# Mutating a minibinder against an ABC transporter ATP binding protein

The target is an ABC transporter ATP binding protein.

Target sequence: MNSQDVVISLDKINFIVMSGSSQLHILKDISLAIQAGATIAITGASGSGKTSLLNIMAGLDLPTSGQVYYGSQEITRLSEDERAKLRANYVGFIFQSFQLITNLTALENIMLPLEIHHRKDVLSLATYWLDKVGLRDRGEHYPLQLSGGEQQRVAIARAFASAPDVLFADEPTGNLDKKTGQTITDLLFDLNRQHQTTLVIVTHDESLAKRCQLHWPLDDGKLLC

Starting minibinder: MERLISSLERVVEKAKEEMDEEDYEELYDMAEDFLRELEENKDDPDKVDEDFVKFLRELRKLGKKSNEKFYKFLVNVINVYLFFKIYVR

Modelled complex:
């Protein structure tokens, strides 16, 4: 794959934090490239650095050393304000605990990030995505009126609606029972297939990881193969 | 919660540097009320969401009558709140 199809690359990333008076080397010399349209599972035990790696790729944290690129744009040298603008346009997120705003309806939760992009068609686009996740008649419901599976469907709709270059999912089925988790996994990959979105999933769930094209185990801050 | 409040304080401070004094005065009063409400309700996530939605609706009213700098402030507030709601949990 040539470099013009790379959506995110990391070059010699290290991440070191202070834990009391000592240093903790969370990520150790990580280099990687994510191709447009790829589906990737990053796996590993608790404490392996998965969340730190995801946060650095997504521009939420700065590495101690090394560079992060969105396409050809190095983001590690950008101001916090500039990174925030790039995140809003380049990256979508799905989280284990859904992260819906409880005083907004399902429809309004999908609309809110679309307003950041000055979209003239915010209502129609949000309505389309609500329908795509099977919640056409639940748009006026608040998160507390929705099941966990329904809340995650809203979060998926919200993430896809902004048409990000990369979608990150952090344990997207972790708060769901097995049956509901499978249904959500099927929805996620069906939408990914239809939209060709680059998808990076952090998970310890092997059945979820097997759905991805690529499997990148992380152990003690080191990326294995 | 304290990181959300401090991040929003920084957004308000940056707006103070970029906006006209008259437009800033009304906005600053609204933002200070919002930050105070967040501090008061920081242990109640539903109340925090309620405070945010109220503030957002008031900002949208001002944004319809105001310039590009005000719209930038609105976008920054939304972006910070979504960041903390989505990622920091």
């Amino acid at each position: 794959m040539n470099s013009q199809d790379v959506v995110i690359s990391l070059d010699k990333i290290n991440f070191i934090v202070m834990s009391g008076s000592s240093q903790l080397h969370i990520l150790k010399d990580i280099s990687l490239a994510i191709q447009a349209g790829a589906t990737i599972a990053i796996t590993g035990a608790s404490g392996s650095g998965k969340t730190s790696l995801l946060n650095i790729m997504a521009g939420l944290d700065l590495p101690t050393s090394g560079q992060v690129y969105y396409g050809s744009q190095e983001i590690t040298r950008l101001s916090e304000d500039e990174r925030a603008k790039l995140r809003a346009n380049y990256v979508g997120f799905i989280f284990q605990s859904f992260q819906l705003i409880t005083n907004l309806t399902a429809l309004e939760n999908i609309m809110l990030p679309l307003e950041i992009h000055h979209r003239k068609d915010v209502l129609s686009l949000a309505t389309y995505w609500l329908d795509k996740v099977g919640l056409r008649d639940r748009g006026e419901h608040y998160p507390l009126q929705l099941s966990g599976g329904e809340q995650q469907r809203v979060a998926i709709a919200r993430a896809f609606a902004s048409a990000p270059d990369v979608l990150f999912a952090d344990e997207p089925t972790g708060n769901l029972d097995k049956k509901t988790g499978q249904t959500i996994t099927d929805l996620l990959f069906d939408l990914n297939r239809q939209h060709q979105t680059t998808l990076v999933i952090v998970t310890h769930d092997e059945s979820l990881a097997k759905r991805c094209q690529l499997h990148w185990p992380l152990d003690d801050g080191k990326l294995l193969c | 919660m304290e990181r959300l409040i401090s991040s929003l304080e920084r957004v308000v401070e940056k707006a103070k540097e970029e906006m006209d004094e008259e437009d800033y005065e009304e906005l600053y009063d609204m933002a200070e009320d919002f930050l105070r409400e967040l501090e008061e309700n920081k242990d109640d996530p539903d109340k925090v969401d309620e405070d945010f939605v109220k503030f957002l609706r008031e900002l949208r009213k001002l944004g319809k009558k105001s310039n590009e700098k005000f719209y930038k402030f609105l976008v920054n507030v939304i972006n910070v709140y979504l960041f903390f709601k989505i990622y920091v949990r």

Every structure and binding effect described here comes from computation, with no measurement behind it.

## Trial 1: E50K

With E50K, in the binder's third helix, predicted affinity rises sharply. Glu50 reaches the target's Asn103 only through a backbone hydrogen bond. Lysine keeps that bond and also rests against Asn103. The closer fit may contribute, as may the reversed charge on a helix that faces the target's acidic Glu108. E50K enters the parent sequence, the best design so far and the basis for the next comparison.

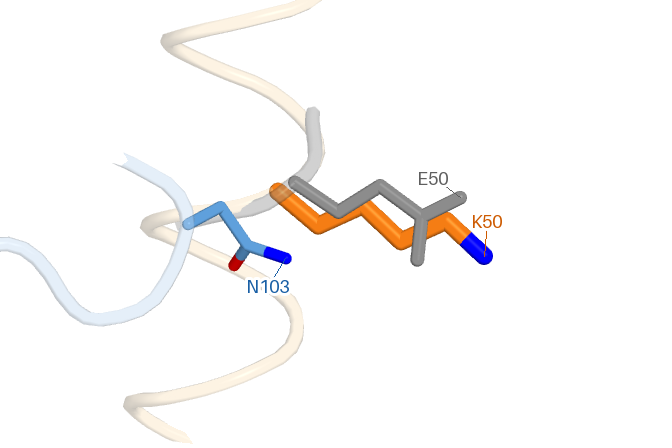
E50K beside the target's Asn103, with the old side chain in gray, the new one in orange and the target in blue. The close-ups each come from a single predicted structure, whose polar contacts are dashed; the description keeps to bonds found in a majority of the models.

## Trial 2: R89V

R89V changes the binder's last residue and is expected to hurt. Arg89 lies against the target's Gln99, whereas valine finds no lasting partner, probably for lack of reach. Elsewhere, binder Tyr87 gains a hydrogen bond to the backbone of target Leu60, and binder Asn79 loses touch with target Ile116. Arginine stays.

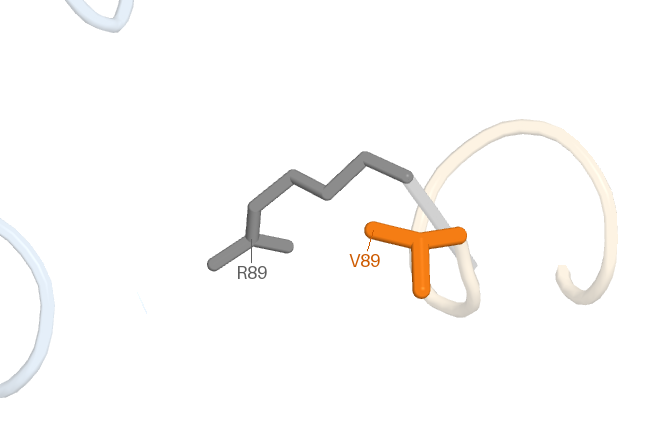
R89V, with the old binder superimposed on the new pose and no target residue near enough to draw.

## Trial 3: Y71E + L82I

The predicted effect of Y71E + L82I, both in the fourth helix, is strongly negative. In the parent sequence, Tyr71 hydrogen-bonds to the backbone of target Glu115 and leans on Arg119, while Leu82 touches the target's Pro113. The mutant cannot be placed reliably, so its contacts are unknown. An acid near Glu115 or a differently branched side chain at 82 could be responsible. Neither is kept.

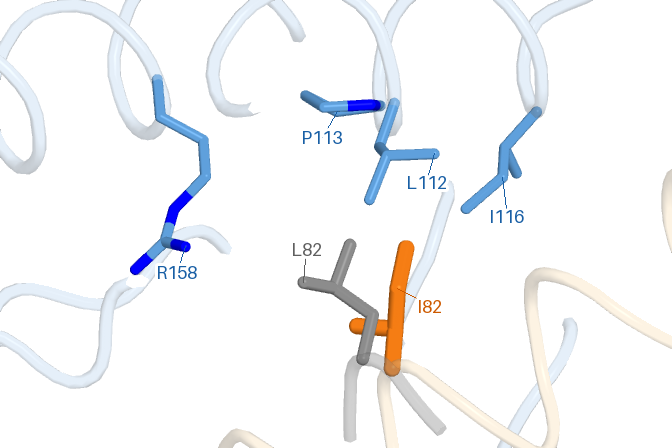
L82I with the target's Leu112, Pro113, Ile116 and Arg158.

## Trial 4: Y71R

Predicted affinity falls with Y71R alone. Arginine gives up tyrosine's contacts with the target's Glu115 backbone and Arg119 and forms nothing stable in return. In this parent sequence, the ring seems to settle against the surface better than a flexible, charged chain does. Tyr71 remains.

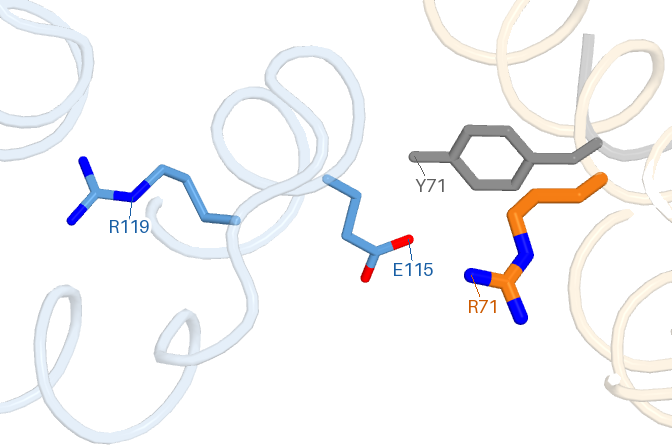
Y71R near the target's Glu115 and Arg119.

## Trial 5: V53A + Y87K

V53A + Y87K is expected to help. In the third helix, alanine keeps valine's contacts with the target's Asn103 and Leu104. At the end of the fourth, lysine trades tyrosine's contact with target Leu60 for a salt bridge to Asp61.

The wider interface shifts too. Binder Arg10 pairs with target Asp81, binder Leu56 meets target Leu104, and binder Arg57 bonds to the Asn103 backbone, while the binder's Asn79 and Leu82 leave Ile116 and Pro113. A smaller residue at 53 may let its helix sit closer, though neither mutation is tested alone. Both are carried forward.

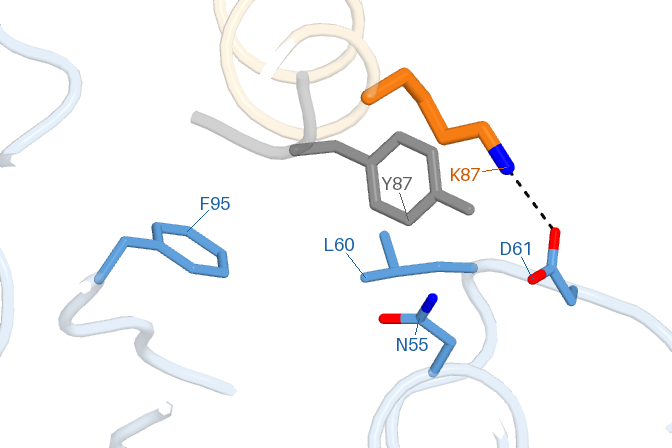
Y87K among the target's Asn55, Leu60, Asp61 and Phe95.

## Trial 6: K87P + V88Y

For K87P + V88Y, predicted affinity drops steeply. Pro87 touches the target's Phe95 and Gln99 instead of pairing with Asp61, and Tyr88 loses even valine's faint contact with Gln99. Farther off, the binder's Lys50, Arg60 and Lys85 lose their links to target Asn103, Glu108 and Ile101, respectively, although binder Asp46 gains a backbone bond to Asn103. Proline lacks the backbone NH that a helix relies on and may distort this end, but tyrosine could share the blame. The pair is discarded.

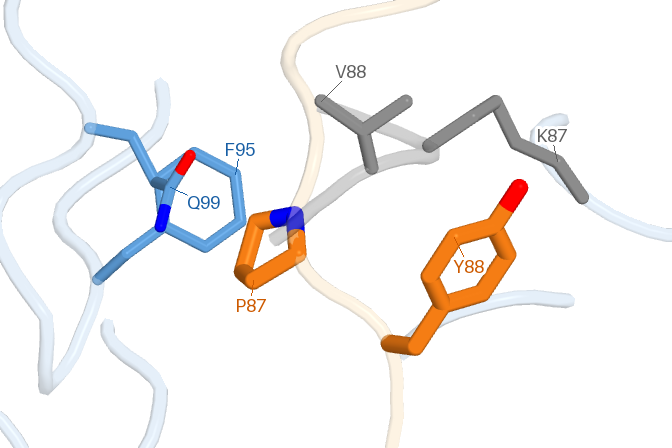
K87P + V88Y by the target's Phe95 and Gln99, with the old binder superimposed on the new pose.

## Trial 7: R89I

R89I has a large negative predicted effect. In the current parent sequence, Arg89 hydrogen-bonds to the target's Asn55, lies along Phe95 and Gln99, and forms a salt bridge with Asp170. Isoleucine only grazes Gln99. The site appears to favor a long side chain with a charged, hydrogen-bonding tip, so arginine is retained.

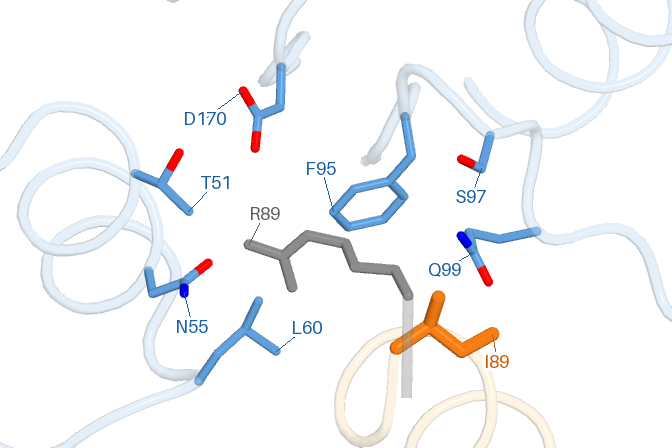
R89I with target residues including Asn55, Phe95, Gln99 and Asp170.

## Trial 8: D46I + R57K

D46I + R57K, in the third helix, leaves predicted affinity about level. Either residue at 46 merely brushes the target's Thr102 and Asn103. Lys57 keeps arginine's charge but loses its bond to the Asn103 backbone and its salt bridge with target Glu108. The binder's Leu56 and Arg60 also let go of Leu104 and Glu108. The contacts do not explain why these losses cost so little. The parent sequence stands.

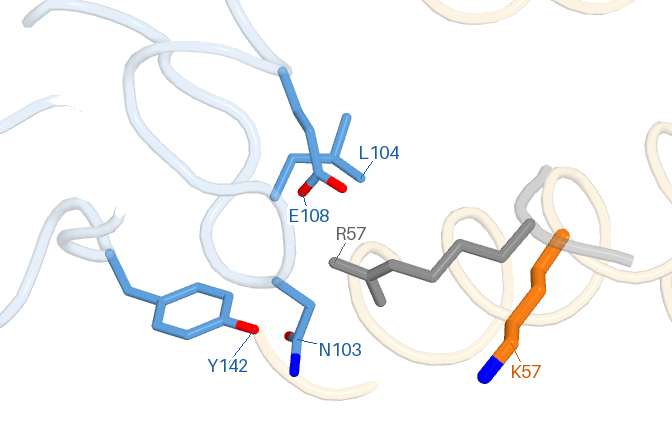
R57K facing the target's Asn103, Leu104, Glu108 and Tyr142.

## Trial 9: R3H + Y71R

The predicted effect of R3H + Y71R is roughly neutral. In the first helix, Arg3 has no regular partner, while histidine touches and hydrogen-bonds to the target's Glu80. Arg71 stays against target His118 but drops tyrosine's bonds to the Glu115 and His118 backbones. A gain at 3 may offset a loss at 71, and neither mutation is adopted.

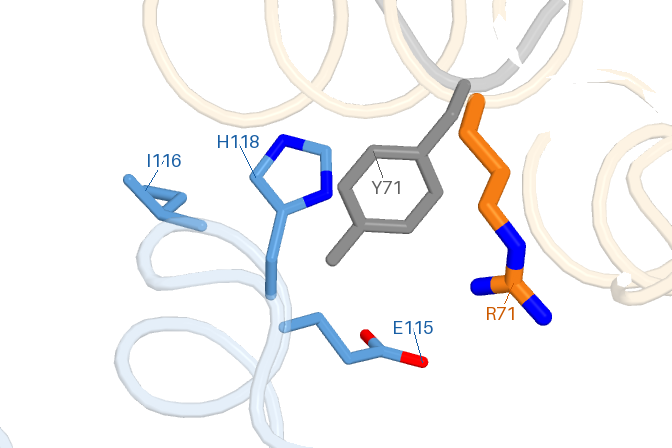
Y71R alongside the target's Glu115, Ile116 and His118.

## Trial 10: R60L + R89K

R60L + R89K is expected to hurt badly. Leucine cannot reproduce the salt bridges from Arg60, in the binder's third helix, to the target's Glu108 and Glu115. Lysine at 89 remains positive but lacks the broad guanidinium group that arginine offers Asn55 and Asp170. No trustworthy arrangement of the complex emerges, so the damage cannot be traced to either site. Both arginines stay.

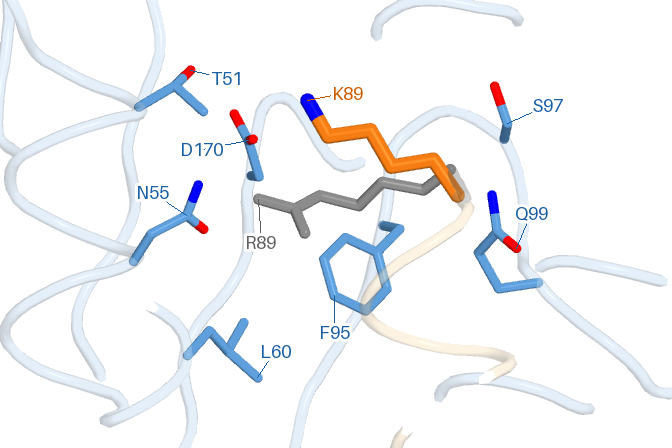
R89K with the target's Asn55, Phe95, Gln99, Asp170 and their neighbors.

## Trial 11: R3K + R89V

Predicted affinity declines with R3K + R89V. Neither arginine nor lysine at 3 holds on to the target. Val89 touches the target's Gln99 but forfeits Asn55, Phe95 and Asp170. Since R89V alone is also unfavorable in trial 2, it is the likelier cause. The pair is set aside.

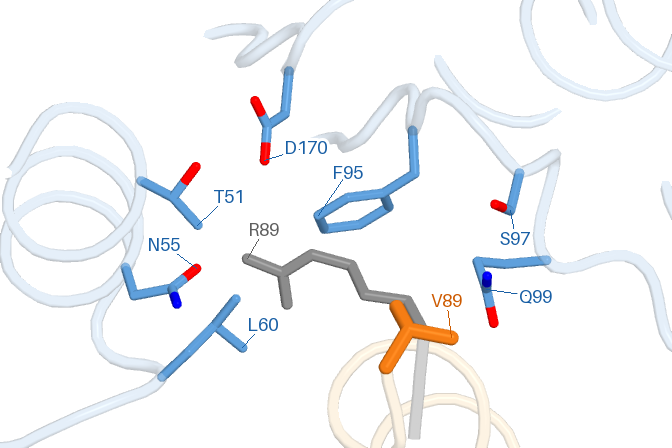
R89V amid target residues that include Asn55, Phe95, Gln99 and Asp170.

## Trial 12: D46H + K87I

D46H + K87I makes little predicted difference. His46, like aspartate, skims the target's Thr102 and Asn103. Ile87 gives up the salt bridge with target Asp61 without a replacement, and binder Tyr71 no longer rests on His118. This suggests that the Asp61 bridge is dispensable, a reason not to credit it alone for trial 5. Nothing is carried forward.

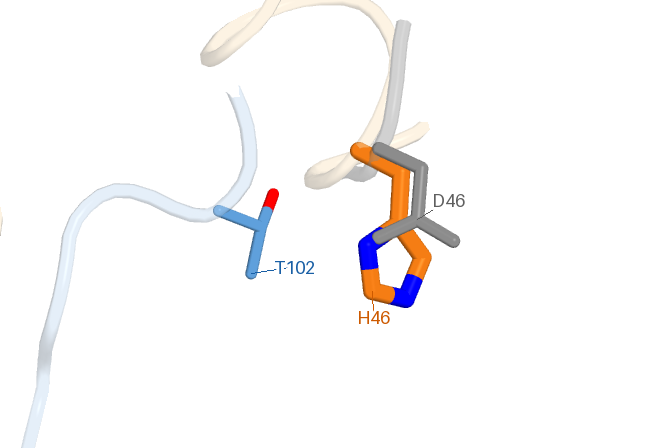
D46H next to the target's Thr102.

## Trial 13: F52Y + Y71H

With F52Y + Y71H, the predicted effect is large and negative. Phe52, in the third helix, sits against the target's Ile101, whereas tyrosine makes only glancing contact with Ile101 and Leu112. His71 touches target Arg119 in place of tyrosine's links to Glu115 and His118, and binder Lys50 loses its backbone bond to Asn103. The added hydroxyl at 52 may suit its greasy surroundings poorly, but the two effects cannot be separated. Neither mutation is kept.

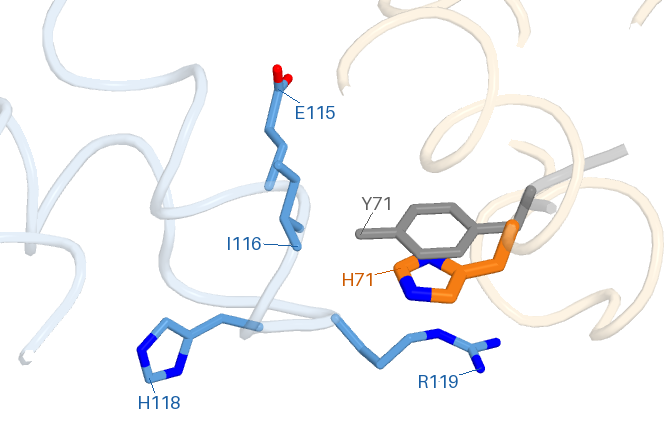
Y71H with the target's Glu115, Ile116, His118 and Arg119.

## Trial 14: K85R

Predicted affinity rises with K85R, in the fourth helix. Arginine preserves lysine's contact with the target's Ile101 and adds a hydrogen bond to the backbone of Leu100. With the charge unchanged, the benefit probably comes from the guanidinium group reaching this loop's backbone, even as binder Tyr71 stops resting on His118. K85R joins the parent sequence.

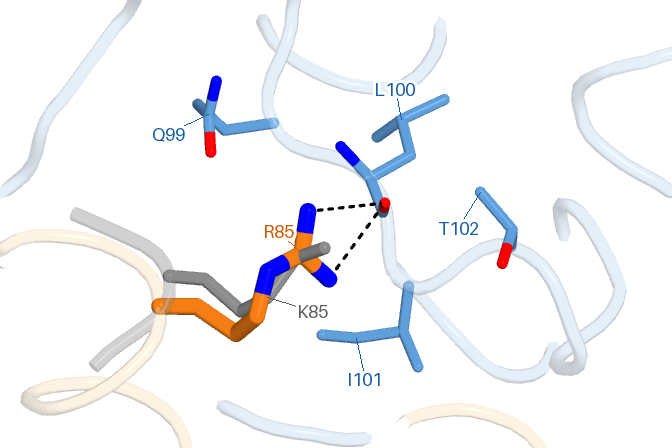
K85R against the target's Gln99, Leu100, Ile101 and Thr102.

## Trial 15: V75G + F83N

V75G + F83N, also in the fourth helix, has a positive predicted effect. Val75 presses on the target's Ile116, while glycine hardly reaches Glu115 or Ile116. Phe83 lies against target Leu60 and Arg87, and asparagine replaces those contacts with a hydrogen bond to Arg87.

The binder's Lys72 and Leu82 now meet target His118 and Ile101, while Tyr71 releases Glu115 and Arg119. Removing bulk may let the helix settle differently, although the contribution of each mutation is unknown. Both go into the parent sequence.

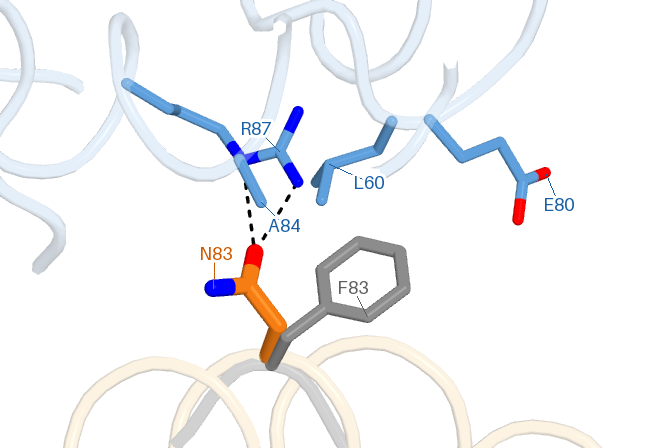
F83N near the target's Leu60, Glu80, Ala84 and Arg87.

## Trial 16: Y71R + N79H

Under Y71R + N79H, predicted affinity hardly moves. Tyr71 now only brushes the target's His118. Arginine bonds to that residue's backbone but also lies against the like-charged Lys120. Midway along the fourth helix, His79 touches target Ala84 and Ile116 but lacks asparagine's bond to the Ala84 backbone. Binder Leu74 gains contact with Glu115, and binder Tyr81 loses Ile101. These exchanges may cancel, and the parent sequence is unchanged.

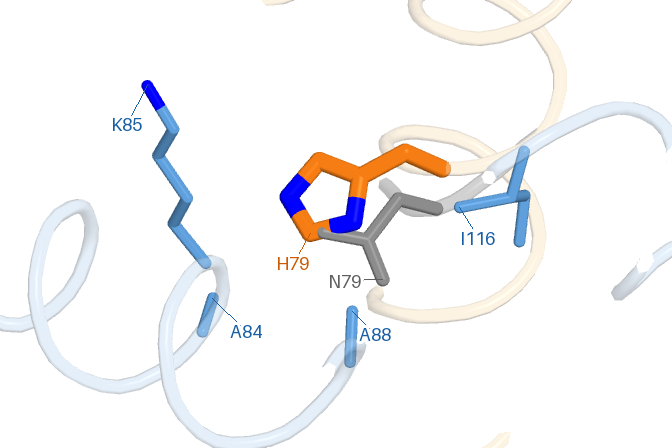
N79H among the target's Ala84, Lys85, Ala88 and Ile116.

## Trial 17: I86L

I86L is expected to be about neutral. Near the end of the fourth helix, both side chains nestle against the target's Leu60, Phe93 and Phe95. This hydrophobic patch seems to accept either branching pattern. Ile86 is retained.

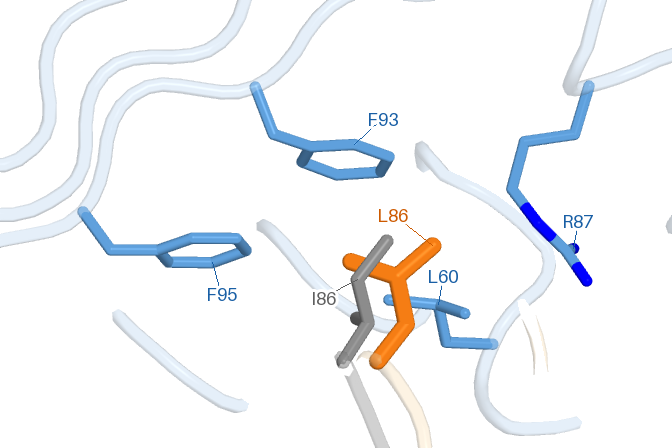
I86L with the target's Leu60, Arg87, Phe93 and Phe95.

## What the target wants from a binder

The best design overall comes from trial 15 and carries E50K + V53A + V75G + F83N + K85R + Y87K. Its modelled interface is confident, and its predicted affinity is far above that of the start.

Final sequence: MERLISSLERVVEKAKEEMDEEDYEELYDMAEDFLRELEENKDDPDKVDKDFAKFLRELRKLGKKSNEKFYKFLGNVINVYLNFRIKVR

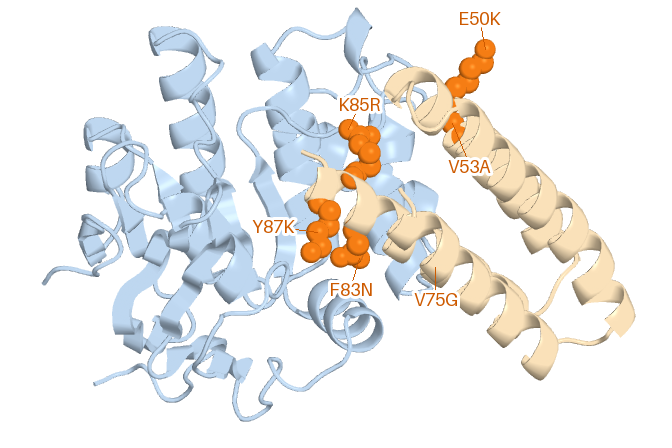
The final complex, with the target in pale blue, the binder in pale orange and side chains that differ from the start as orange spheres.

The predictions favor a hydrophobic center on the fourth helix. The binder's Ile78, Tyr81 and Leu82 cover the target's Ile101, Leu112 and Ile116, while isoleucine or leucine at 86 meets Leu60, Phe93 and Phe95. Nearby, binder Asn79 and Asn83 hydrogen-bond to the target's Ala84 backbone and Arg87.

Around that center, they favor long, basic side chains. Binder Arg85 bonds to target Gln99 and the Leu100 backbone. Binder Arg89 engages Asn55, Phe95 and Gln99, though its Asp170 bridge is absent from the final model. The binder's Arg57 and Arg60 face target Glu108 and Glu115, and Arg10 pairs with Asp81. Along the target loop from Ile101 to Leu104, the binder's Asp49, Lys50, Ala53 and Leu56 supply hydrogen bonds and close contact, with lysine much preferred to glutamate at 50.

Small residues at 53 and 75 are favored in the pairs tested, and position 46 looks tolerant. The clearest thing to avoid is a short hydrophobic residue at 89. Proline at 87, tyrosine at 52 and leucine at 60 also call for caution, although each appears only alongside another mutation.